The starting design was a helical minibinder of 76 residues, and it had no reliably predicted place on its target, a bacterial DUF4911 domain-containing protein.

Target sequence: MSIMRSDVLYLRLARAEVAFFRFLLEACDGLAMFTSLGADQAGREVLCLRFAPGARAEVLRMLDGCAPNCTPKVLA

Starting binder sequence: PSKIEKFIEENKEEFLERWRGYENMPFDEALEELFIYVFRLYEKETGETLSDEEIAEALKLIREAVEEEEEEEEQQ

Here is the predicted structure of the unmutated complex.
């Protein structure tokens, strides 16, 4: 049934950083969106970050530019 | 096989049954709900949290199982 799929990255980051990351993405005017897949007992969150396939390089640059404000770790 | 791979295989039919119950959701939303369910069930059943490597493996295995299920339905 699905004809087209977004590109995805799965990120780990601290729960305290999620609000900042959400604000950052909202400022990026539709570059990407995310869903939280839950937190572990250490208070770290796993996010599924979705974006258009052509936007991967820009998304990776945005992730690199987040430091030191937040430090997402790409899981997959 | 890894612990998470064994867990997913042992519960695969339950996960696919739950997946089929999401039929009115967009694919990406349904997949994310399934990820959340699997991670929560694993923590409940084992009392452990998944490592980053286990999360990455689970994300791959769950997506593969769901995509295989969808393709088989389309080929019938």

All structures and effects on binding described here were computed, not measured at the bench. Each candidate was made from the reference, the best design up to that point, and compared with it. Edited positions always belong to the binder.

## Candidate 1

The edit was F to L at position 35, in the second helix, where F35 had no dependable contacts. For this variant, the predicted strength of binding stayed about the same. Placement remained uncertain, and the leucine was not kept.

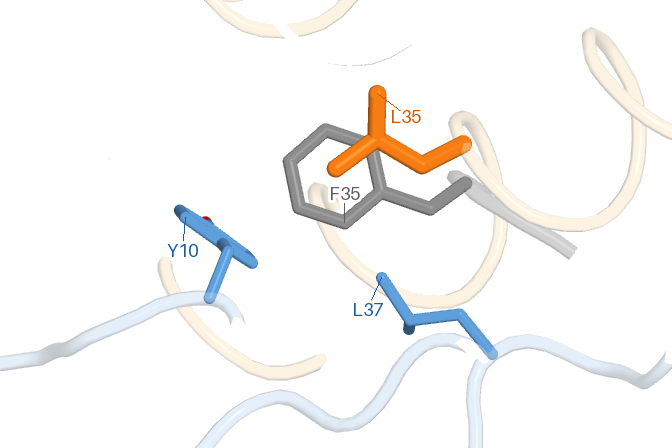
F to L at position 35, with the old side chain in gray, the new one in orange, and target Y10 and L37 in blue. Each close-up shows one of several predicted models, with close polar atoms joined by dashes; the description keeps to bonds found in a majority of the models.

## Candidate 2

L to W at position 50 enlarged a loop residue with no established partner. Predicted binding to the target was lower. The binder still lacked a settled position, so contacts offered no explanation.

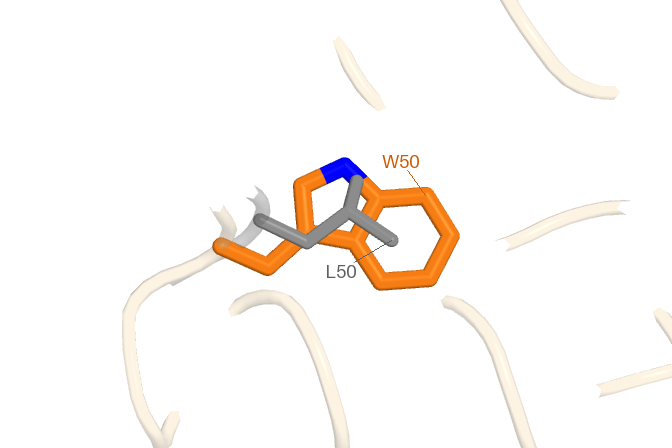
L to W at position 50, with no target residue near enough to show.

## Candidate 3

F to M at position 35 came with E to F at position 67, in the third helix. Neither original residue had assignable contacts. Edited this way, the binder was expected to bind less strongly. Its placement stayed unresolved, and neither edit could be singled out.

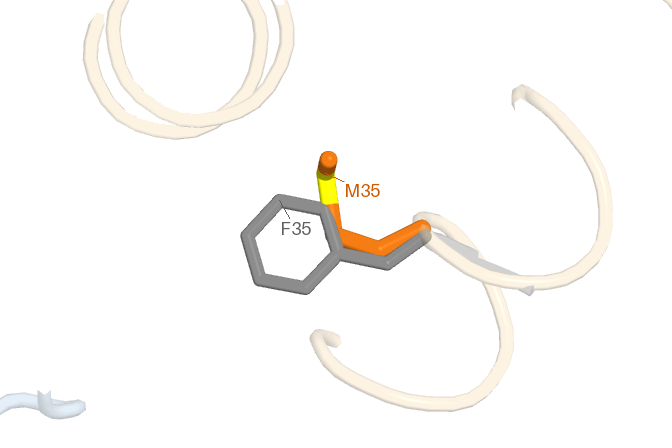
F to M at position 35, with the old binder overlaid on the new pose and no target residue within range.

## Candidate 4

D to L at position 52 and E to Y at position 74 removed two third-helix acids whose partners were unknown. The change hurt predicted binding. No trustworthy interface emerged to show why.

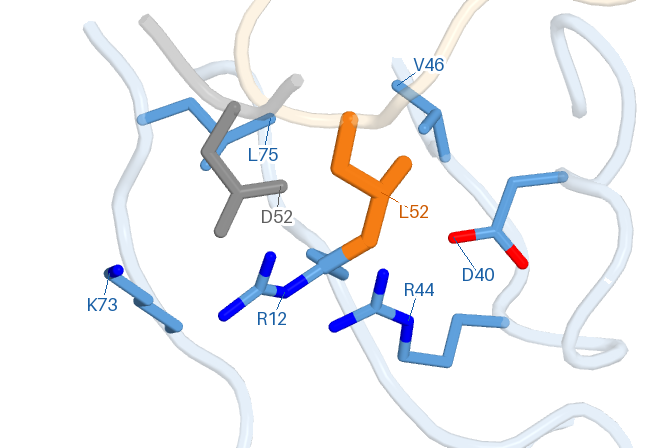
D to L at position 52, with target R12, D40, R44, V46, K73 and L75.

## Candidate 5

D to W at position 28 and D to R at position 52 replaced two aspartates with no defined contacts. These edits weakened modelled binding. The complex was again too uncertain to interpret.

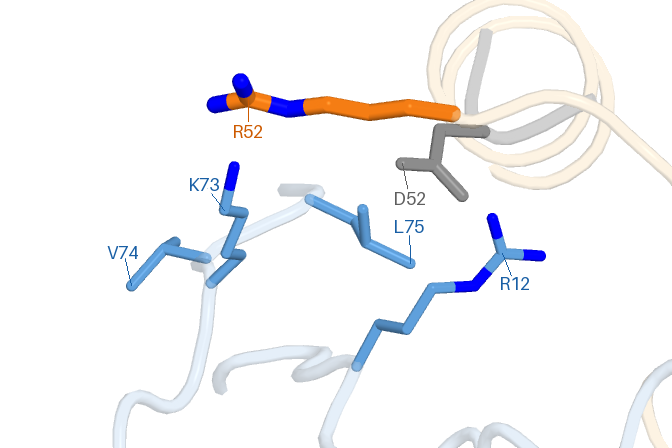
D to R at position 52, with target R12, K73, V74 and L75.

## Candidate 6

F to S at position 35 put a small polar group in place of a ring with no known partner. The predicted strength of binding shrank. Since leucine had been tolerated, the position may have needed nonpolar bulk, though no reliable contacts supported that reading.

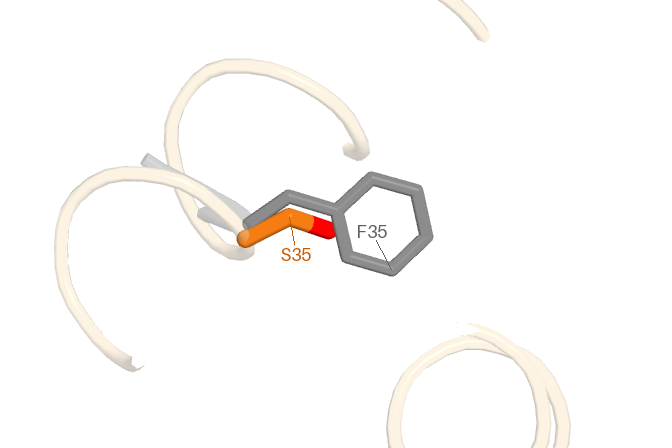
F to S at position 35, with the old binder overlaid on the new pose and no target residue close by.

## Candidate 7

F to Y at position 35 and F to V at position 39 altered two rings a helical turn apart, both without firm contacts. Predicted binding was roughly steady. The binder's location remained in doubt, and the starting design was still the reference.

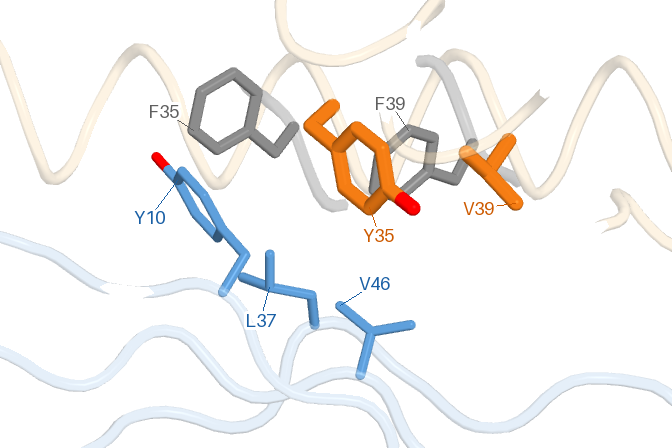
F to Y at position 35 and F to V at position 39, with target Y10, L37 and V46.

## Candidate 8

T to D at position 49 added a charge to the loop, where T49 had no dependable partner. With this edit, the binder was expected to bind more strongly, and it became the reference.

The complex now had a well-defined arrangement. Binder D49 lay against target D40 and Q41 and hydrogen-bonded to the Q41 backbone. A carboxylate is a good hydrogen-bond acceptor, which probably outweighed repulsion from the nearby D40.

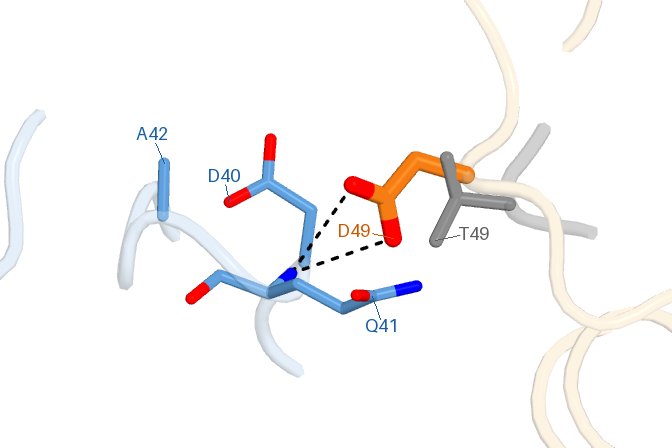
T to D at position 49, with target D40, Q41 and A42.

## Candidate 9

F to L at position 35 was paired with E to Q at position 43. F35 had rested on target Y10 and L37, while E43 had grazed target Q41. The change helped predicted binding, and both edits were carried forward.

Binder L35 kept the same partners, Q43 brushed target A39 and D40, and binder D28 gained contact with target R50. Removing a negative charge near target D40 may have helped, but neither edit was tested alone on this reference.

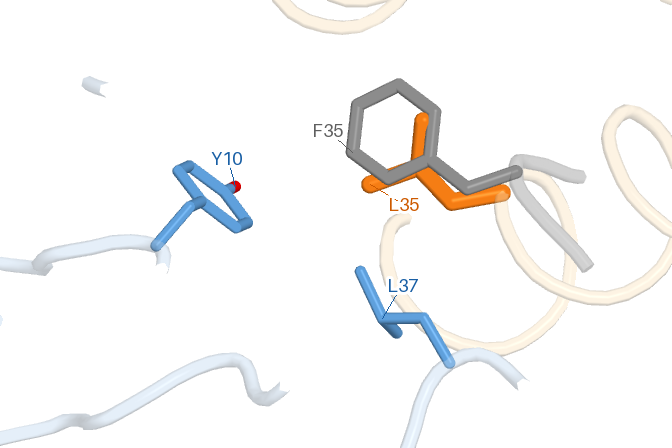
F to L at position 35, with target Y10 and L37.

## Candidate 10

The edits were F to H at position 39 and E to Q at position 70. F39 had leaned on target L37, and E70 had just reached target M1. Together they greatly weakened predicted binding, and the binder lost its defined placement. A polar histidine facing leucine was a plausible cause, although it was not isolated.

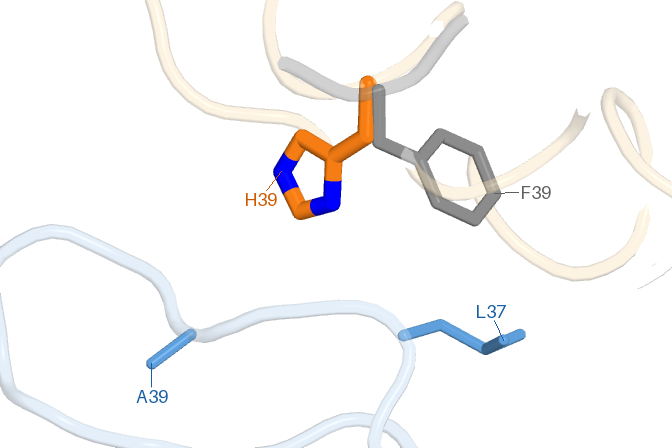
F to H at position 39, overlaid on the earlier design's pose, with target L37 and A39.

## Candidate 11

D to T at position 49 restored the original loop residue. D49 had touched target D40 and Q41, hydrogen-bonding to both the backbone and side chain of Q41. The predicted strength of binding fell sharply. T49 still touched both residues but made neither hydrogen bond, suggesting that those bonds mattered more than relief from the like charge.

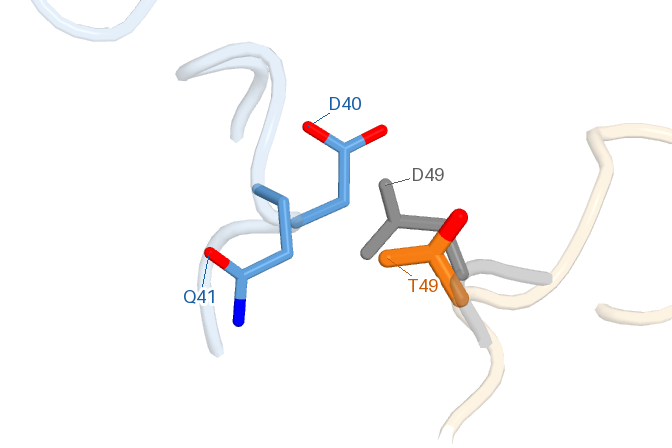
D to T at position 49, with target D40 and Q41.

## Candidate 12

F to S at position 39 accompanied D to L at position 52. F39 had covered target L37, while D52 had formed salt bridges with target R12 and K73 and lain against K73 and L75. Predicted binding was far lower, with no reliable placement left. Losing the nonpolar contact, the charge pairing or both could have accounted for this.

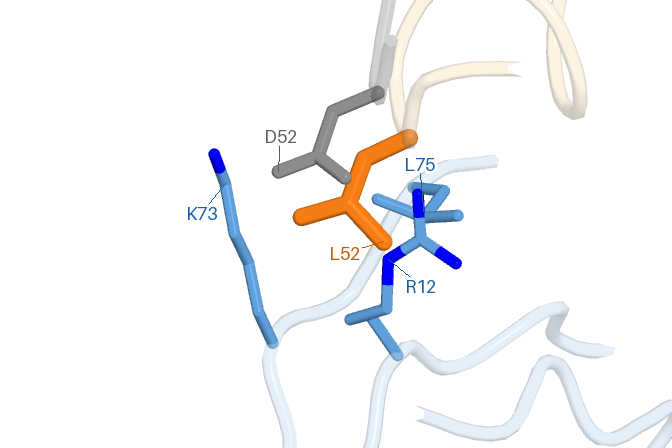
D to L at position 52, overlaid on the earlier design's pose, with target R12, K73 and L75.

## Candidate 13

I to Y at position 55 enlarged a third-helix residue nestled against target V46 and L75. So edited, the binder was expected to bind less strongly. Y55 kept both partners and also reached target R12. Despite the added contact, this patch seemed to suit a compact aliphatic side chain better than a large ring.

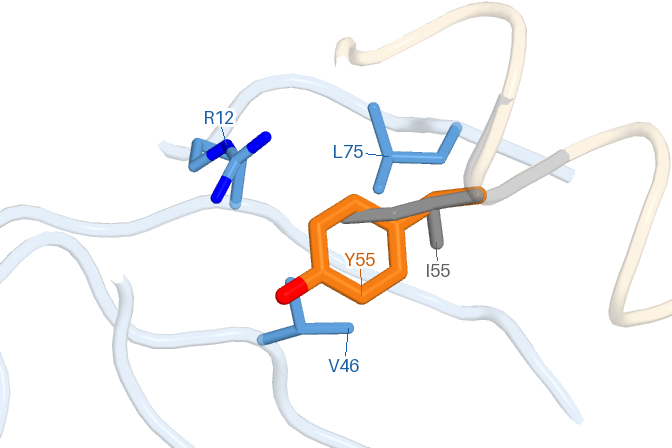
I to Y at position 55, with target R12, V46 and L75.

## Candidate 14

F to L at position 27 came with Q to R at position 43. F27 had no consistent target contact, and Q43 had only skimmed target A39 and D40. The change hurt predicted binding. R43 gained a hydrogen bond to the backbone of target A39, while binder D28 lost one to the backbone of target S6. That exchange did not clearly explain the decline.

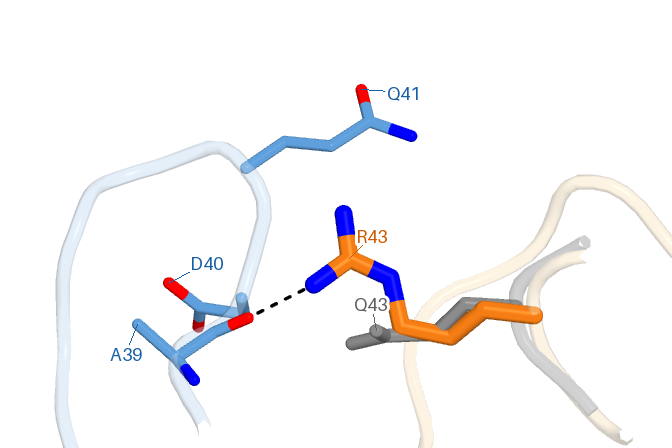
Q to R at position 43, with target A39, D40 and Q41.

## Candidate 15

This candidate combined D to E at position 28, I to K at position 36, D to K at position 49 and D to Q at position 52. On the target, binder D28 had engaged S6 and R50, and binder I36 had touched L37. Binder D49 had hydrogen-bonded to target Q41, and binder D52 had paired with target R12 and K73.

The edits severely weakened modelled binding and left the binder's position uncertain. Several interactions were probably disrupted at once, so no single edit could be blamed.

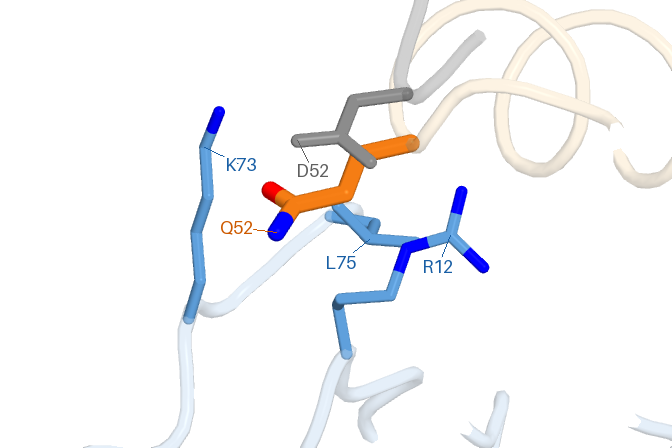
D to Q at position 52, overlaid on the earlier design's pose, with target R12, K73 and L75.

## Candidate 16

E to D at position 29 and A to V at position 56 changed residues that had scarcely reached target R50 and L75, respectively. The predicted strength of binding grew, and this candidate became the reference.

D29 formed a salt bridge with target R50, and V56 settled against target L75. The shorter acid may have placed its charge better, and valine offered more nonpolar surface. Either or both could have contributed.

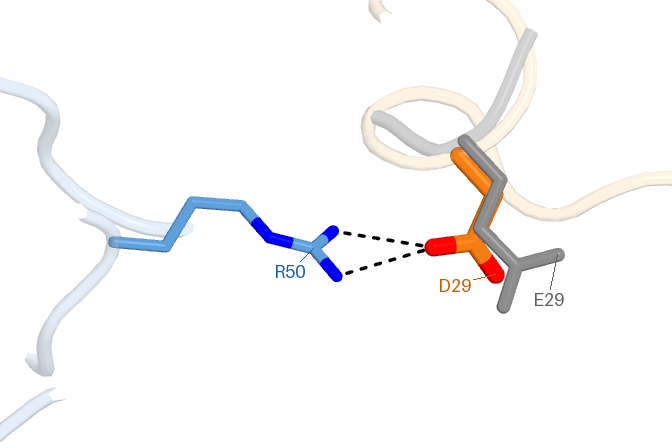
E to D at position 29, with target R50.

## Candidate 17

G to T at position 47 added a side chain to a loop residue in marginal contact with target Q41. Predicted binding was lower. T47 made the same faint contact, so the interface gave no explanation. The loop may have needed glycine's backbone freedom.

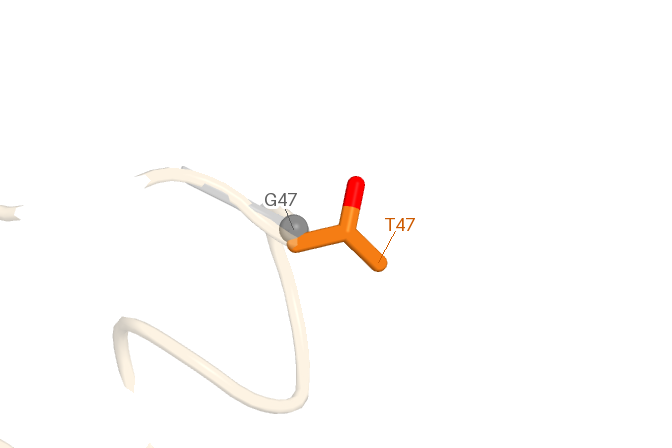
G to T at position 47, with no target residue near enough to draw.

## Candidate 18

The edits were D to E at position 28, I to V at position 55, L to V at position 59 and V to A at position 66. D28 had hydrogen-bonded to target S6 and touched target R50. I55 had rested on target V46 and L75, L59 had met target Y10, and V66 had no regular partner. With these edits, the binder was expected to bind more strongly, and all were kept.

E28 retained target R50 but gave up the S6 bonds, while V55 and V59 preserved their predecessors' contacts. Binder V56 gained target A76, binder R63 hydrogen-bonded to target Y10, and binder F27 lost a contact with target R5. Smaller side chains may have let the third helix sit closer, though no edit was tested alone.

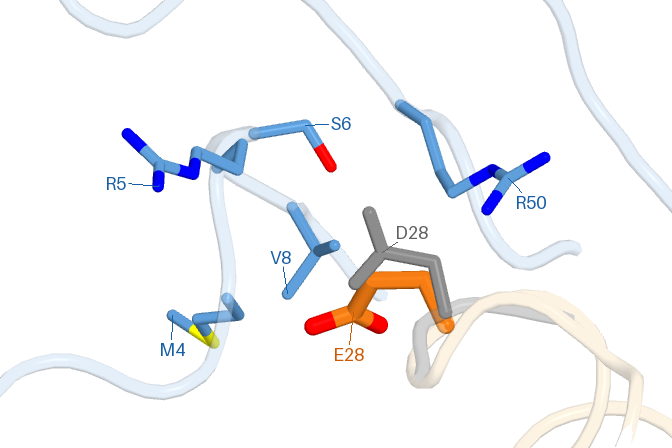
D to E at position 28, with target M4, R5, S6, V8 and R50.

Candidate 18 was the best design overall, with a confidently modelled interface and far better predicted binding than the start. It carried the new residues E28, D29, L35, Q43, D49, V55, V56, V59 and A66.

Final binder sequence: PSKIEKFIEENKEEFLERWRGYENMPFEDALEELLIYVFRLYQKETGEDLSDEEVVEAVKLIREAAEEEEEEEEQQ

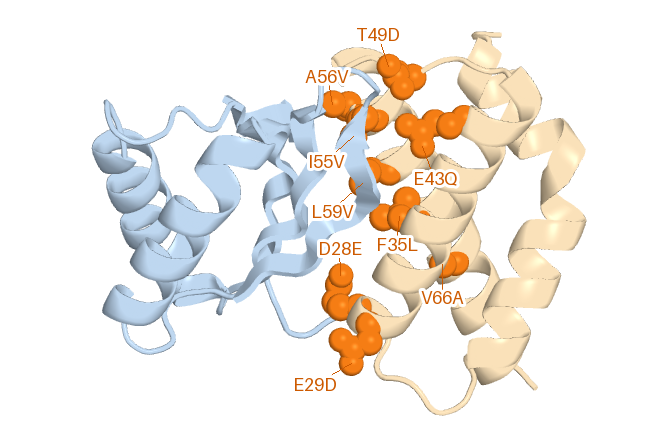
The final complex, with the target in pale blue, the binder in pale orange and side chains that differ from the start as orange spheres.

## What the predictions favored

The predictions favored two helices laying nonpolar side chains across the target's strands. Binder L35, I36 and F39 gathered around target L37, while binder L35 and V59 met target Y10. Binder V55 covered target V46 and L75, and binder V56 covered target L75 and A76. Compact aliphatic residues suited this face of the third helix.

Around that patch, the favored residues were mostly acidic. The clearest case was aspartate at binder position 49, hydrogen-bonded to the backbone of target Q41 and supported by single edits in both directions. Binder D52 paired with target R12 and K73, and binder D29 and E32 with target R50. Further hydrogen bonds joined binder E32 to target T35, binder Q43 to the backbone of target A39, and binder R63 to target Y10. Positions 32 and 63 were never edited, so their roles rested on modelled contacts alone.

The predictions disfavored serine at binder position 35, threonine at 47 or 49, tryptophan at 50 and tyrosine at 55. Polar residues at 36 or 39 and loss of the acid at 52 also looked worth avoiding, although those edits were only tried alongside others.